Engineer: The target is a DUF2771 domain-containing protein from Streptomyces sp. AJS327: MRTATAVGAVSLGLLALSACDKPTPVSTVTVGSDSASVEAACYDDGGTVLTLSKSKESQQELRDCLEKDGGKLTASTTDKVRVGVEPGTADSGWLLFVDGAPLEAPTKKSYRSFDAKELLERTDPTSGQSLPKKEATISVVQADGTKIEGVWNVTLKNDDA

The starting design is a 63-residue minibinder: QDLPPNVKFDLLLFVLKLPAGNFDKPFEEFIKKNNFSKEDVELLRAYAKKPGDRFDRVSEQDQ

Here is the predicted structure of the unmutated complex.
Amino acid sequence: MRTATAVGAVSLGLLALSACDKPTPVSTVTVGSDSASVEAACYDDGGTVLTLSKSKESQQELRDCLEKDGGKLTASTTDKVRVGVEPGTADSGWLLFVDGAPLEAPTKKSYRSFDAKELLERTDPTSGQSLPKKEATISVVQADGTKIEGVWNVTLKNDDA
Amino acid sequence: QDLPPNVKFDLLLFVLKLPAGNFDKPFEEFIKKNNFSKEDVELLRAYAKKPGDRFDRVSEQDQ
Repeated sequence: MRTATAVGAVSLGLLALSACDKPTPVSTVTVGSDSASVEAACYDDGGTVLTLSKSKESQQELRDCLEKDGGKLTASTTDKVRVGVEPGTADSGWLLFVDGAPLEAPTKKSYRSFDAKELLERTDPTSGQSLPKKEATISVVQADGTKIEGVWNVTLKNDDA
Repeated sequence: QDLPPNVKFDLLLFVLKLPAGNFDKPFEEFIKKNNFSKEDVELLRAYAKKPGDRFDRVSEQDQ
């Protein structure tokens, strides 16, 4: 064994670090003092992950991203849910999805605050009655027009359900 | 009470192409253009008018 073993150990350490996946930009969801900082479920170095169209293929690609595991938090319906994104995500534009549907139009703000009630309850359009969800998956979707550039997922468990 | 999947994706495509600060007229054209059933139109209108006027909020922020 050569004294280059110390160099080899450093190289193995560097290789182990280099062998980890390259980090993606992070999105952070905060409820009170609890946060989930997550890497993207889908991301391609700031490039286009998929271009959304009416094609079933593009819709399935987006669905696949939205269904990947992500962060987890618990919230009560009286909480605020804070969403923060990195500058690059804000500059491109992003919108929040709730259970696979857009909550609002895209924004270029790096931070948005939402009422947890809006995320964890649904309104029956026929009766007008609010119905609780046991959980909701929220997703940050970075997009430039129909070019989807990243998806970050966090599941909120409803402490009130 | 989620939109049917096909309606949801049509709405998403519309939202992604929506110019800032101009929702009402483009939304009415979107409704007419896509030939949705009467039931689906009711769901889309209810969705767009949920608390906070989610798409109008973005218009207000752009001012």

Where does it sit?

Analyst: Its first helix lies against target Leu52, Phe97 and Pro102, while its third helix and tail follow the target loop from Pro102 to Lys109. Every structure and outcome here is computed, and none is measured. Each candidate is compared with the working design, meaning the best so far.

Engineer: What about phenylalanine in place of Val15, in the binder's first helix?

Analyst: Predicted affinity decreases. Val15 only grazes target Leu95 and Glu104 to Pro106, yet the candidate has no reliable pose. The gap may be too narrow for a ring.

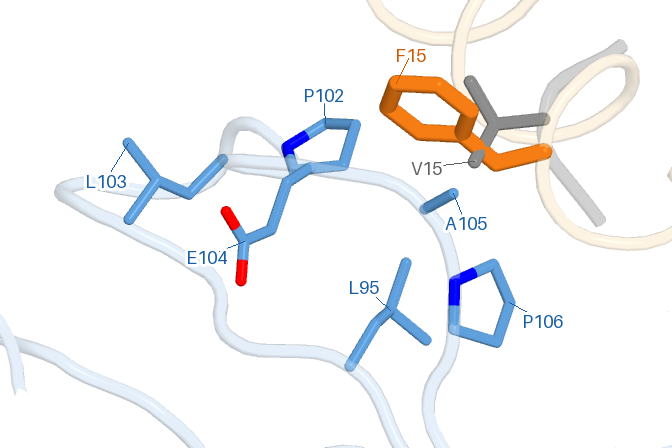
Phenylalanine (orange) replaces Val15 (gray) near target Leu95 and Pro102 to Pro106 (blue). The close-ups each come from a single predicted structure, whose polar contacts are dashed; the text follows the consensus of the predictions, so the two can differ.

Engineer: And arginine for both Lys17, in the first helix, and Tyr47, in the third?

Analyst: The pair is predicted to be harmless, with no gain worth keeping. Arg17 rests on target Thr146 as lysine does. Arg47 loses contact with target Ala101 but preserves the hydrogen bond to Pro102's backbone, so another donor can apparently serve.

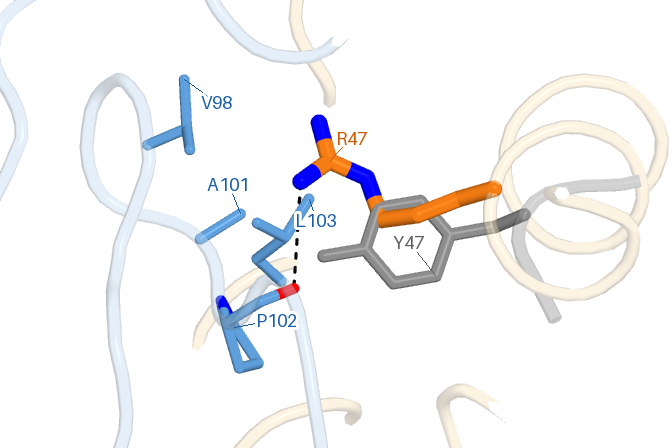
Arginine replaces Tyr47 near target Ala101 and Pro102.

Engineer: Arginine in place of Gln1, at the N-terminus, with phenylalanine in place of Leu11, in the first helix?

Analyst: This candidate is predicted to bind more tightly and becomes the working design. Position 1 loses its contact with target Pro125, while Phe11, like leucine, sits on target Pro102. Aromatic rings stack well on proline, though this pair alone cannot assign credit.

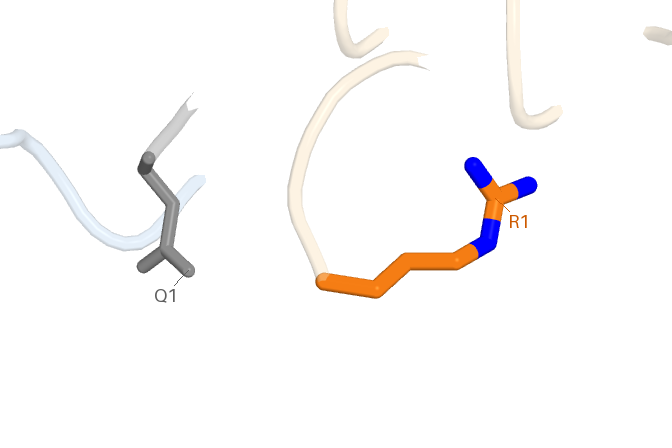
Arginine replaces Gln1, with the old binder laid onto the new pose and no target residue close enough to draw.

Engineer: Tryptophan in place of neighboring Leu12?

Analyst: Predicted affinity decreases sharply. Leu12 nestles among target Leu52, Phe97 and Pro102, and with tryptophan no dependable pose emerges. The indole probably overfills that hollow.

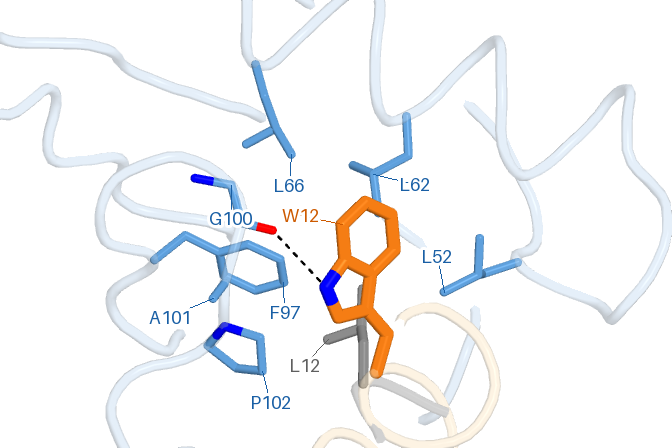
Tryptophan replaces Leu12 near target Leu52, Phe97 and Pro102.

Engineer: Lysine in place of Leu12, then, with leucine in place of Phe9 a turn earlier?

Analyst: Predicted binding is about unchanged, so the working design stands. Leu9 keeps target Leu52 and Gln59 and adds Lys54. Lys12 holds only Pro102, but binder Leu16 picks up target Leu52 and Ile148, perhaps compensating. Position 12 seems to tolerate a flexible charged chain better than bulk.

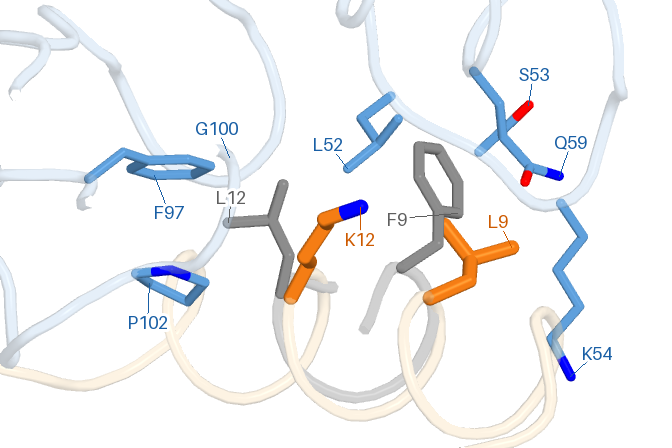
Leucine replaces Phe9 and lysine replaces Leu12 near target Leu52, Gln59, Phe97 and Pro102.

Engineer: Tryptophan in place of Arg54, in the tail?

Analyst: That is expected to be a weaker binder. Arg54 forms salt bridges with target Glu104 and Glu118 and a backbone hydrogen bond with Ala105. Tryptophan cannot pair with those charges, which may explain why the pose becomes uncertain.

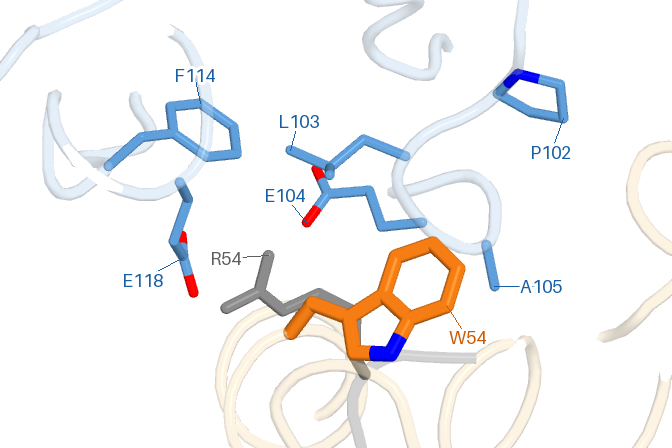
Tryptophan replaces Arg54 near target Glu104, Ala105 and Glu118.

Engineer: Phenylalanine in place of Leu13, in the first helix, with leucine in place of Asp56, in the tail?

Analyst: Together they are predicted to diminish binding. Leu13 fits against target Leu52, Ser53 and Lys54, whereas Asp56 only brushes Ala105. Crowding by the ring is plausible, but with two substitutions and no trustworthy pose, the cause stays open.

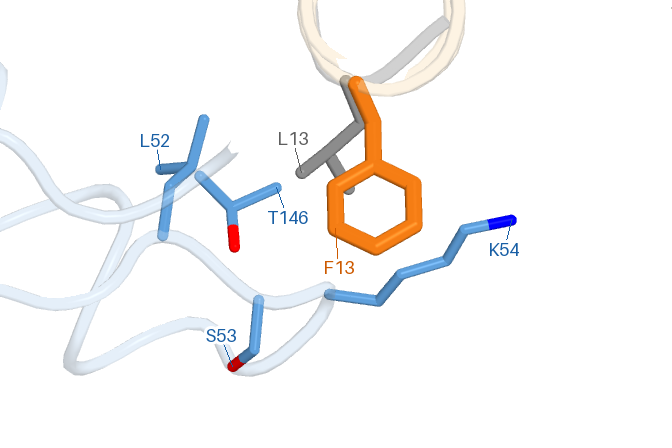
Phenylalanine replaces Leu13 near target Leu52, Ser53 and Lys54.

Engineer: Valine in place of Leu16, late in the first helix?

Analyst: It is predicted to be harmful. Leu16 reaches target Leu95 and Thr146; valine trades Leu95 for Leu52 and Gly145. The pose shifts, and binder Arg54 loses target Glu104. Leucine's longer reach may hold the helix in register.

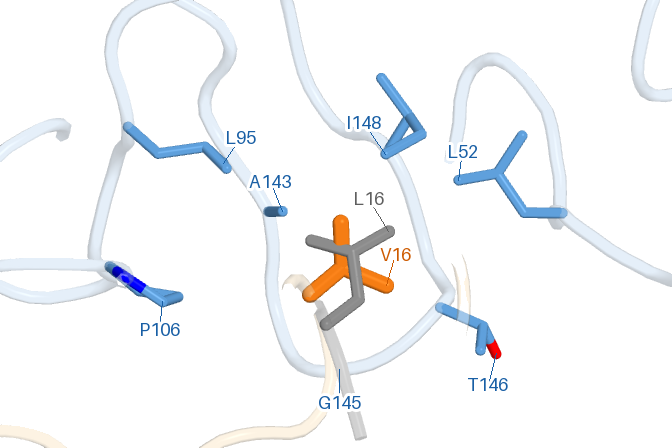
Valine replaces Leu16 near target Leu52, Leu95, Gly145 and Thr146.

Engineer: Arginine in place of Pro51, in the third helix?

Analyst: Predicted affinity increases, and Arg51 joins the working design. Proline has no lasting target contact, while arginine lays its long chain on target Leu103. Removing proline may also steady the helix.

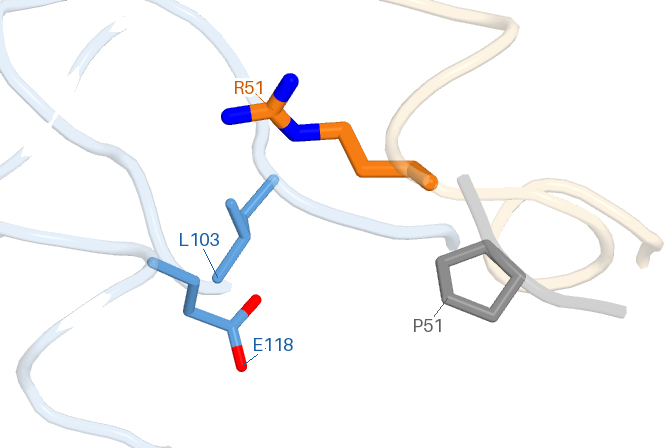
Arginine replaces Pro51 near target Leu103 and Glu118, with the old binder laid onto the new pose.

Engineer: Glutamine back in place of Arg1?

Analyst: The reversal is predicted to be helpful and is kept. Arg1 merely skims target Arg122, whereas Gln1 makes a backbone-to-backbone hydrogen bond with Thr123. Removing a positive charge near Arg122 may let the terminus settle.

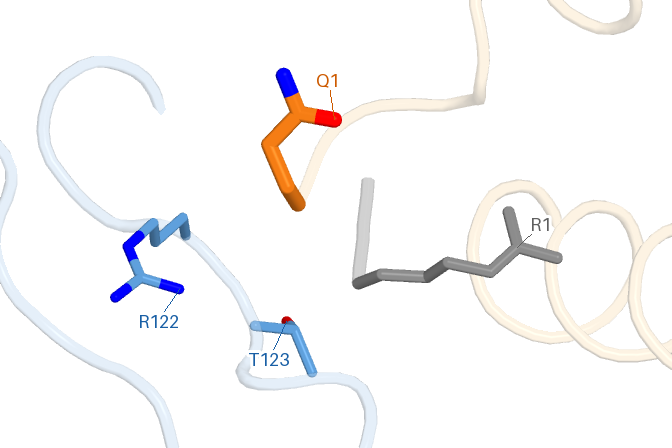
Glutamine replaces Arg1 near target Arg122 and Thr123, with the old binder laid onto the new pose.

Engineer: Asparagine in place of both Gln1 and Leu16?

Analyst: This is expected to be a much weaker binder. The pose changes: Asn1 loses the bond to target Thr123, and position 16 leaves Leu95 and Thr146 for Ala105 and Pro106. Given the valine result, I suspect the short, polar Asn16, though neither substitution is isolated.

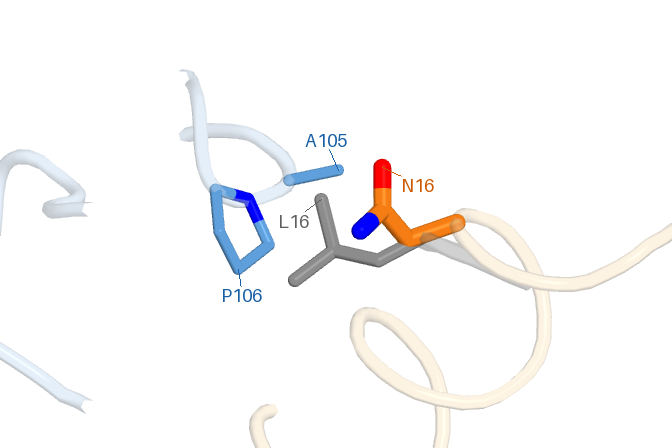
Asparagine replaces Leu16 near target Ala105 and Pro106, with the old binder laid onto the new pose.

Engineer: Tyrosine for both Lys8, in the first helix, and Gln63, at the C-terminus?

Analyst: The candidate is predicted to bind far more weakly. Lys8 lies on target Gly100 and Ala101; Tyr8 keeps Ala101 and hydrogen bonds to Gly100's backbone. Position 63 gives up its bond to target Lys108's backbone and moves onto Tyr111. Binder Phe11 loses Pro102 and Arg54 loses its Ala105 bond, suggesting the rings displace useful contacts.

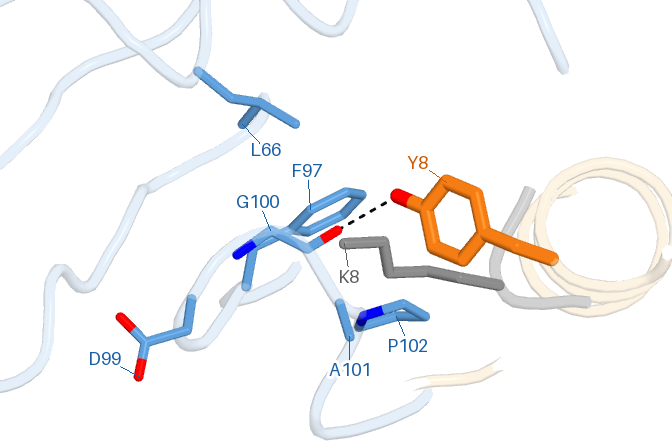
Tyrosine replaces Lys8 near target Gly100, Ala101 and Pro102.

Engineer: Glutamate in place of Asn34, in a loop, with tyrosine in place of Glu60, in the tail?

Analyst: Predicted affinity holds roughly level, and neither is kept. The hydrogen bond from position 34 to target Lys54 becomes a salt bridge, while position 60 loses its faint touch on Lys108. An exposed ion pair may add little, because water competes for both charges.

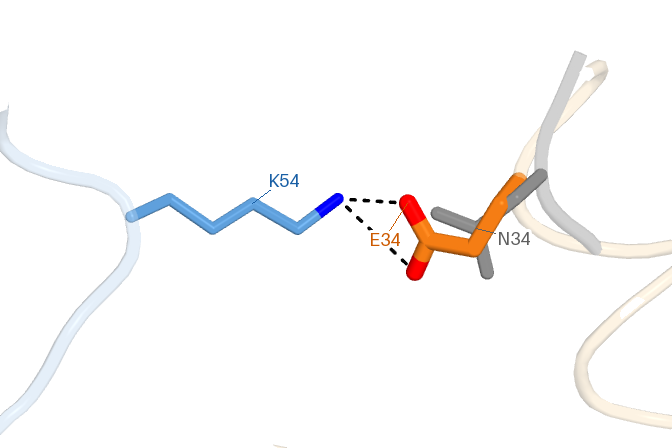
Glutamate replaces Asn34 near target Lys54.

Engineer: Phenylalanine in place of Leu43, in the third helix, with tryptophan in place of Phe55, in the tail?

Analyst: They are predicted to be harmless, but bring no advance and are dropped. Phe43 meets target Pro125 more fully than leucine, and Trp55 covers the same Pro102 to Glu104 stretch as phenylalanine. The salt bridge to target Glu118 passes from binder Arg54 to Arg51. There seems to be room for bulk here, but little reward.

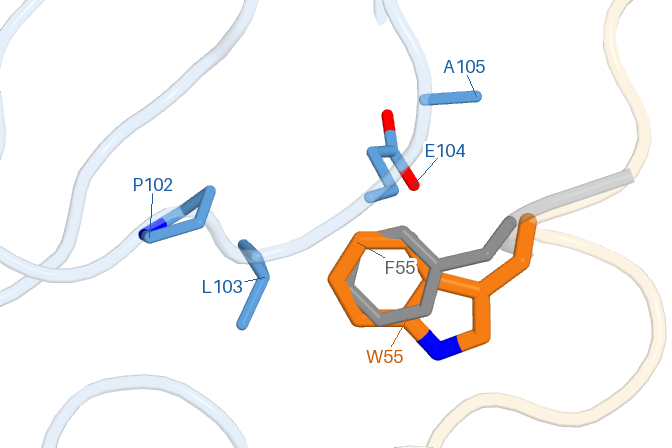
Tryptophan replaces Phe55 near target Pro102, Leu103 and Glu104.

Engineer: Phenylalanine in place of Lys8, with glutamine in place of Arg54?

Analyst: These are predicted to diminish binding greatly. Phe8 moves from target Gly100 toward Pro102, with which binder Phe11 and Tyr47 both lose contact. Gln54 reduces the Glu118 salt bridge to a hydrogen bond and loses Ala105. Either could be responsible, since a ring at 8 and a neutral residue at 54 each appear in an earlier setback.

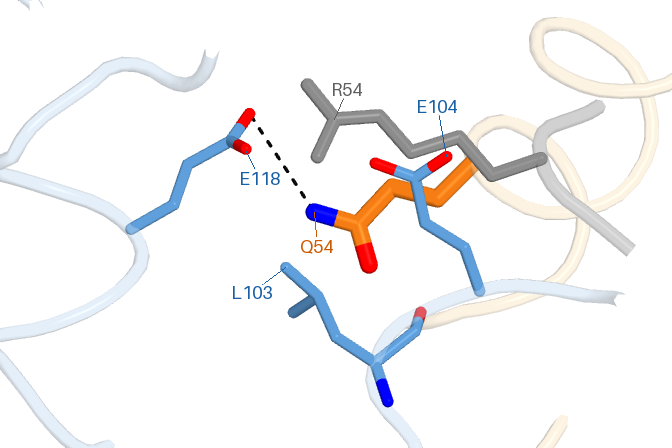
Glutamine replaces Arg54 near target Glu104 and Glu118.

Engineer: Leucine back in place of Phe11?

Analyst: Predicted affinity decreases, even though binder Arg51 gains a salt bridge to target Glu118. Both side chains touch target Pro102, so the contacts alone do not explain it. This single substitution does support Phe11, perhaps because a flat ring covers proline better.

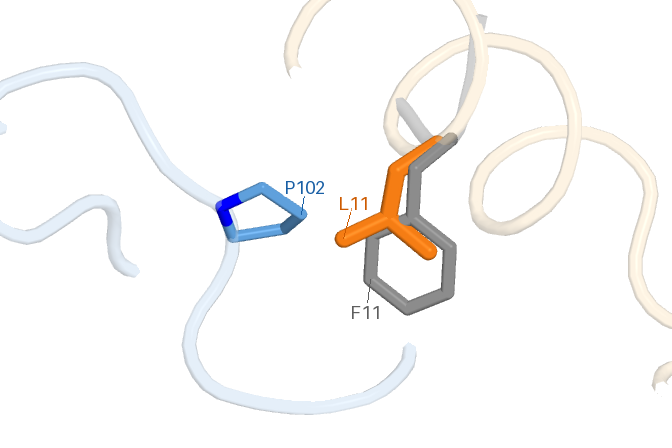
Leucine replaces Phe11 near target Pro102.

Engineer: Phenylalanine in place of Tyr47, with isoleucine in place of Arg57, in the tail?

Analyst: A much weaker binder is expected. Without the hydroxyl, position 47 cannot hydrogen bond to target Pro102's backbone, and Ile57 loses arginine's contact with Pro106. The tolerated Arg47 keeps that bond, which hints at its value, but the two losses cannot be separated.

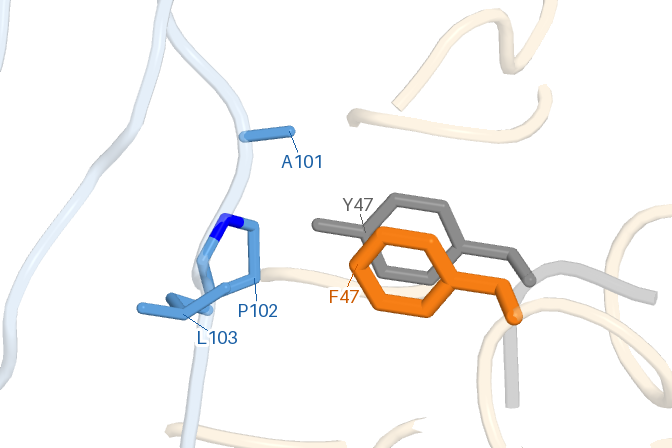
Phenylalanine replaces Tyr47 near target Ala101, Pro102 and Leu103.

Engineer: Tyrosine in place of Asp2, near the N-terminus, with tryptophan in place of Arg51?

Analyst: The pair is predicted to be very harmful. Tyr2 removes a like-charge approach to target Asp99 but scarcely reaches Arg122. Trp51 extends from target Leu103 to Glu104 and Ala105 and bonds to the loop's backbone. However, binder Phe55 loses Leu103 and Glu104, and Arg54 loses its Ala105 bond, so the indole may be evicting its neighbors.

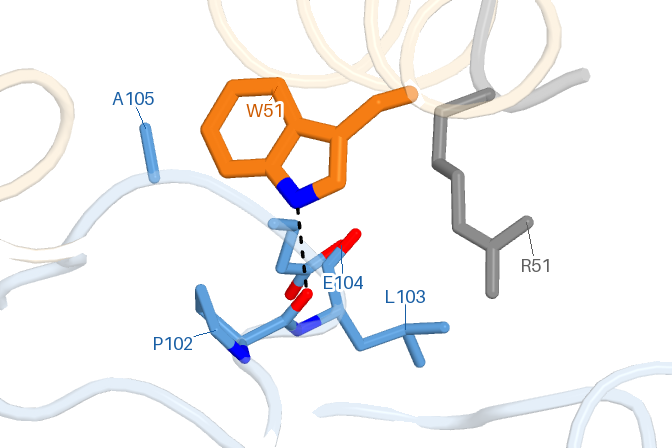
Tryptophan replaces Arg51 near target Pro102 to Ala105.

Engineer: Threonine in place of Phe9, with aspartate in place of Glu60?

Analyst: They are predicted to boost binding, and both are kept. Phe9 leans on target Gln59, Leu62 and Arg63; the smaller Thr9 keeps only Gln59 but hydrogen bonds to it. Asp60 turns a glancing contact with target Lys108 into a salt bridge, and binder Gln63 gains a hydrogen bond to Thr107. Either substitution, or both, could supply the gain.

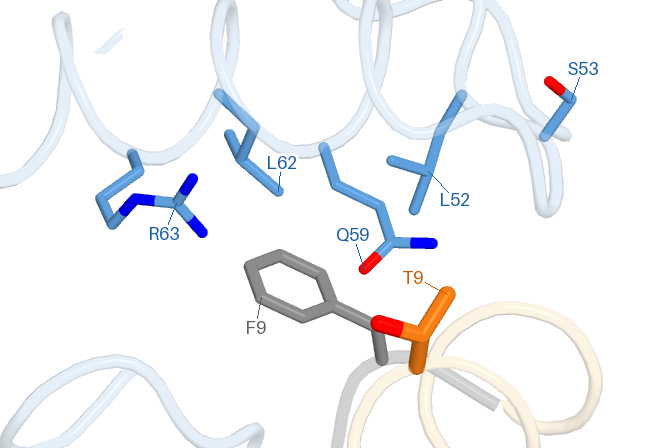
Threonine replaces Phe9 near target Gln59, Leu62 and Arg63.

Engineer: Which design comes out best overall?

Analyst: That one, which differs from the start by Thr9, Phe11, Arg51 and Asp60. It is predicted to bind far more tightly than the starting design, with a confidently modelled interface: QDLPPNVKTDFLLFVLKLPAGNFDKPFEEFIKKNNFSKEDVELLRAYAKKRGDRFDRVSDQDQ

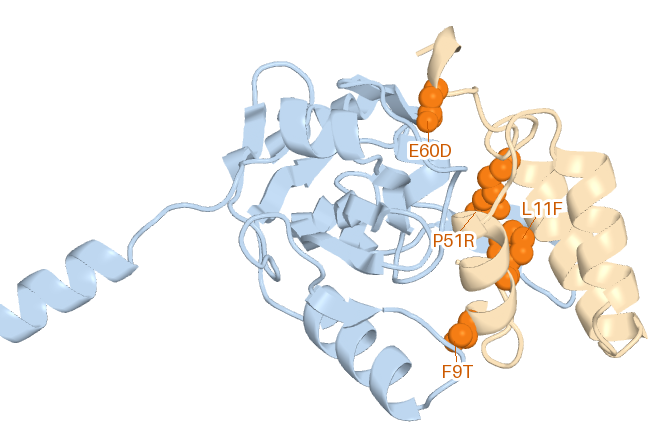
The final complex shows the target in pale blue, the binder in pale orange and the side chains that differ from the start as orange spheres.

Engineer: So what does this target want from a binder?

Analyst: The predictions favor a closely fitted, largely nonpolar first helix: an aromatic ring at 11 on target Pro102, leucines at 12 and 13 by target Leu52, small valine at 15, and leucine at 16 reaching target Leu95. Along the target's Pro102 to Lys109 loop, they favor a hydrogen bond donor at binder position 47, arginine at 51 on Leu103, an aromatic at 55, and arginine at 54 pairing with target Glu118. At the edges, they prefer glutamine to arginine at 1 and, as a pair, threonine at 9 with aspartate at 60.

They argue against large rings at 12 and 15, shortening Leu16 and removing the charge at 54. Rings at 8, 13 and 51 are also suspect, though only on evidence from paired substitutions. Above all, they disfavor new contacts that come at the expense of the existing hold on the target loop.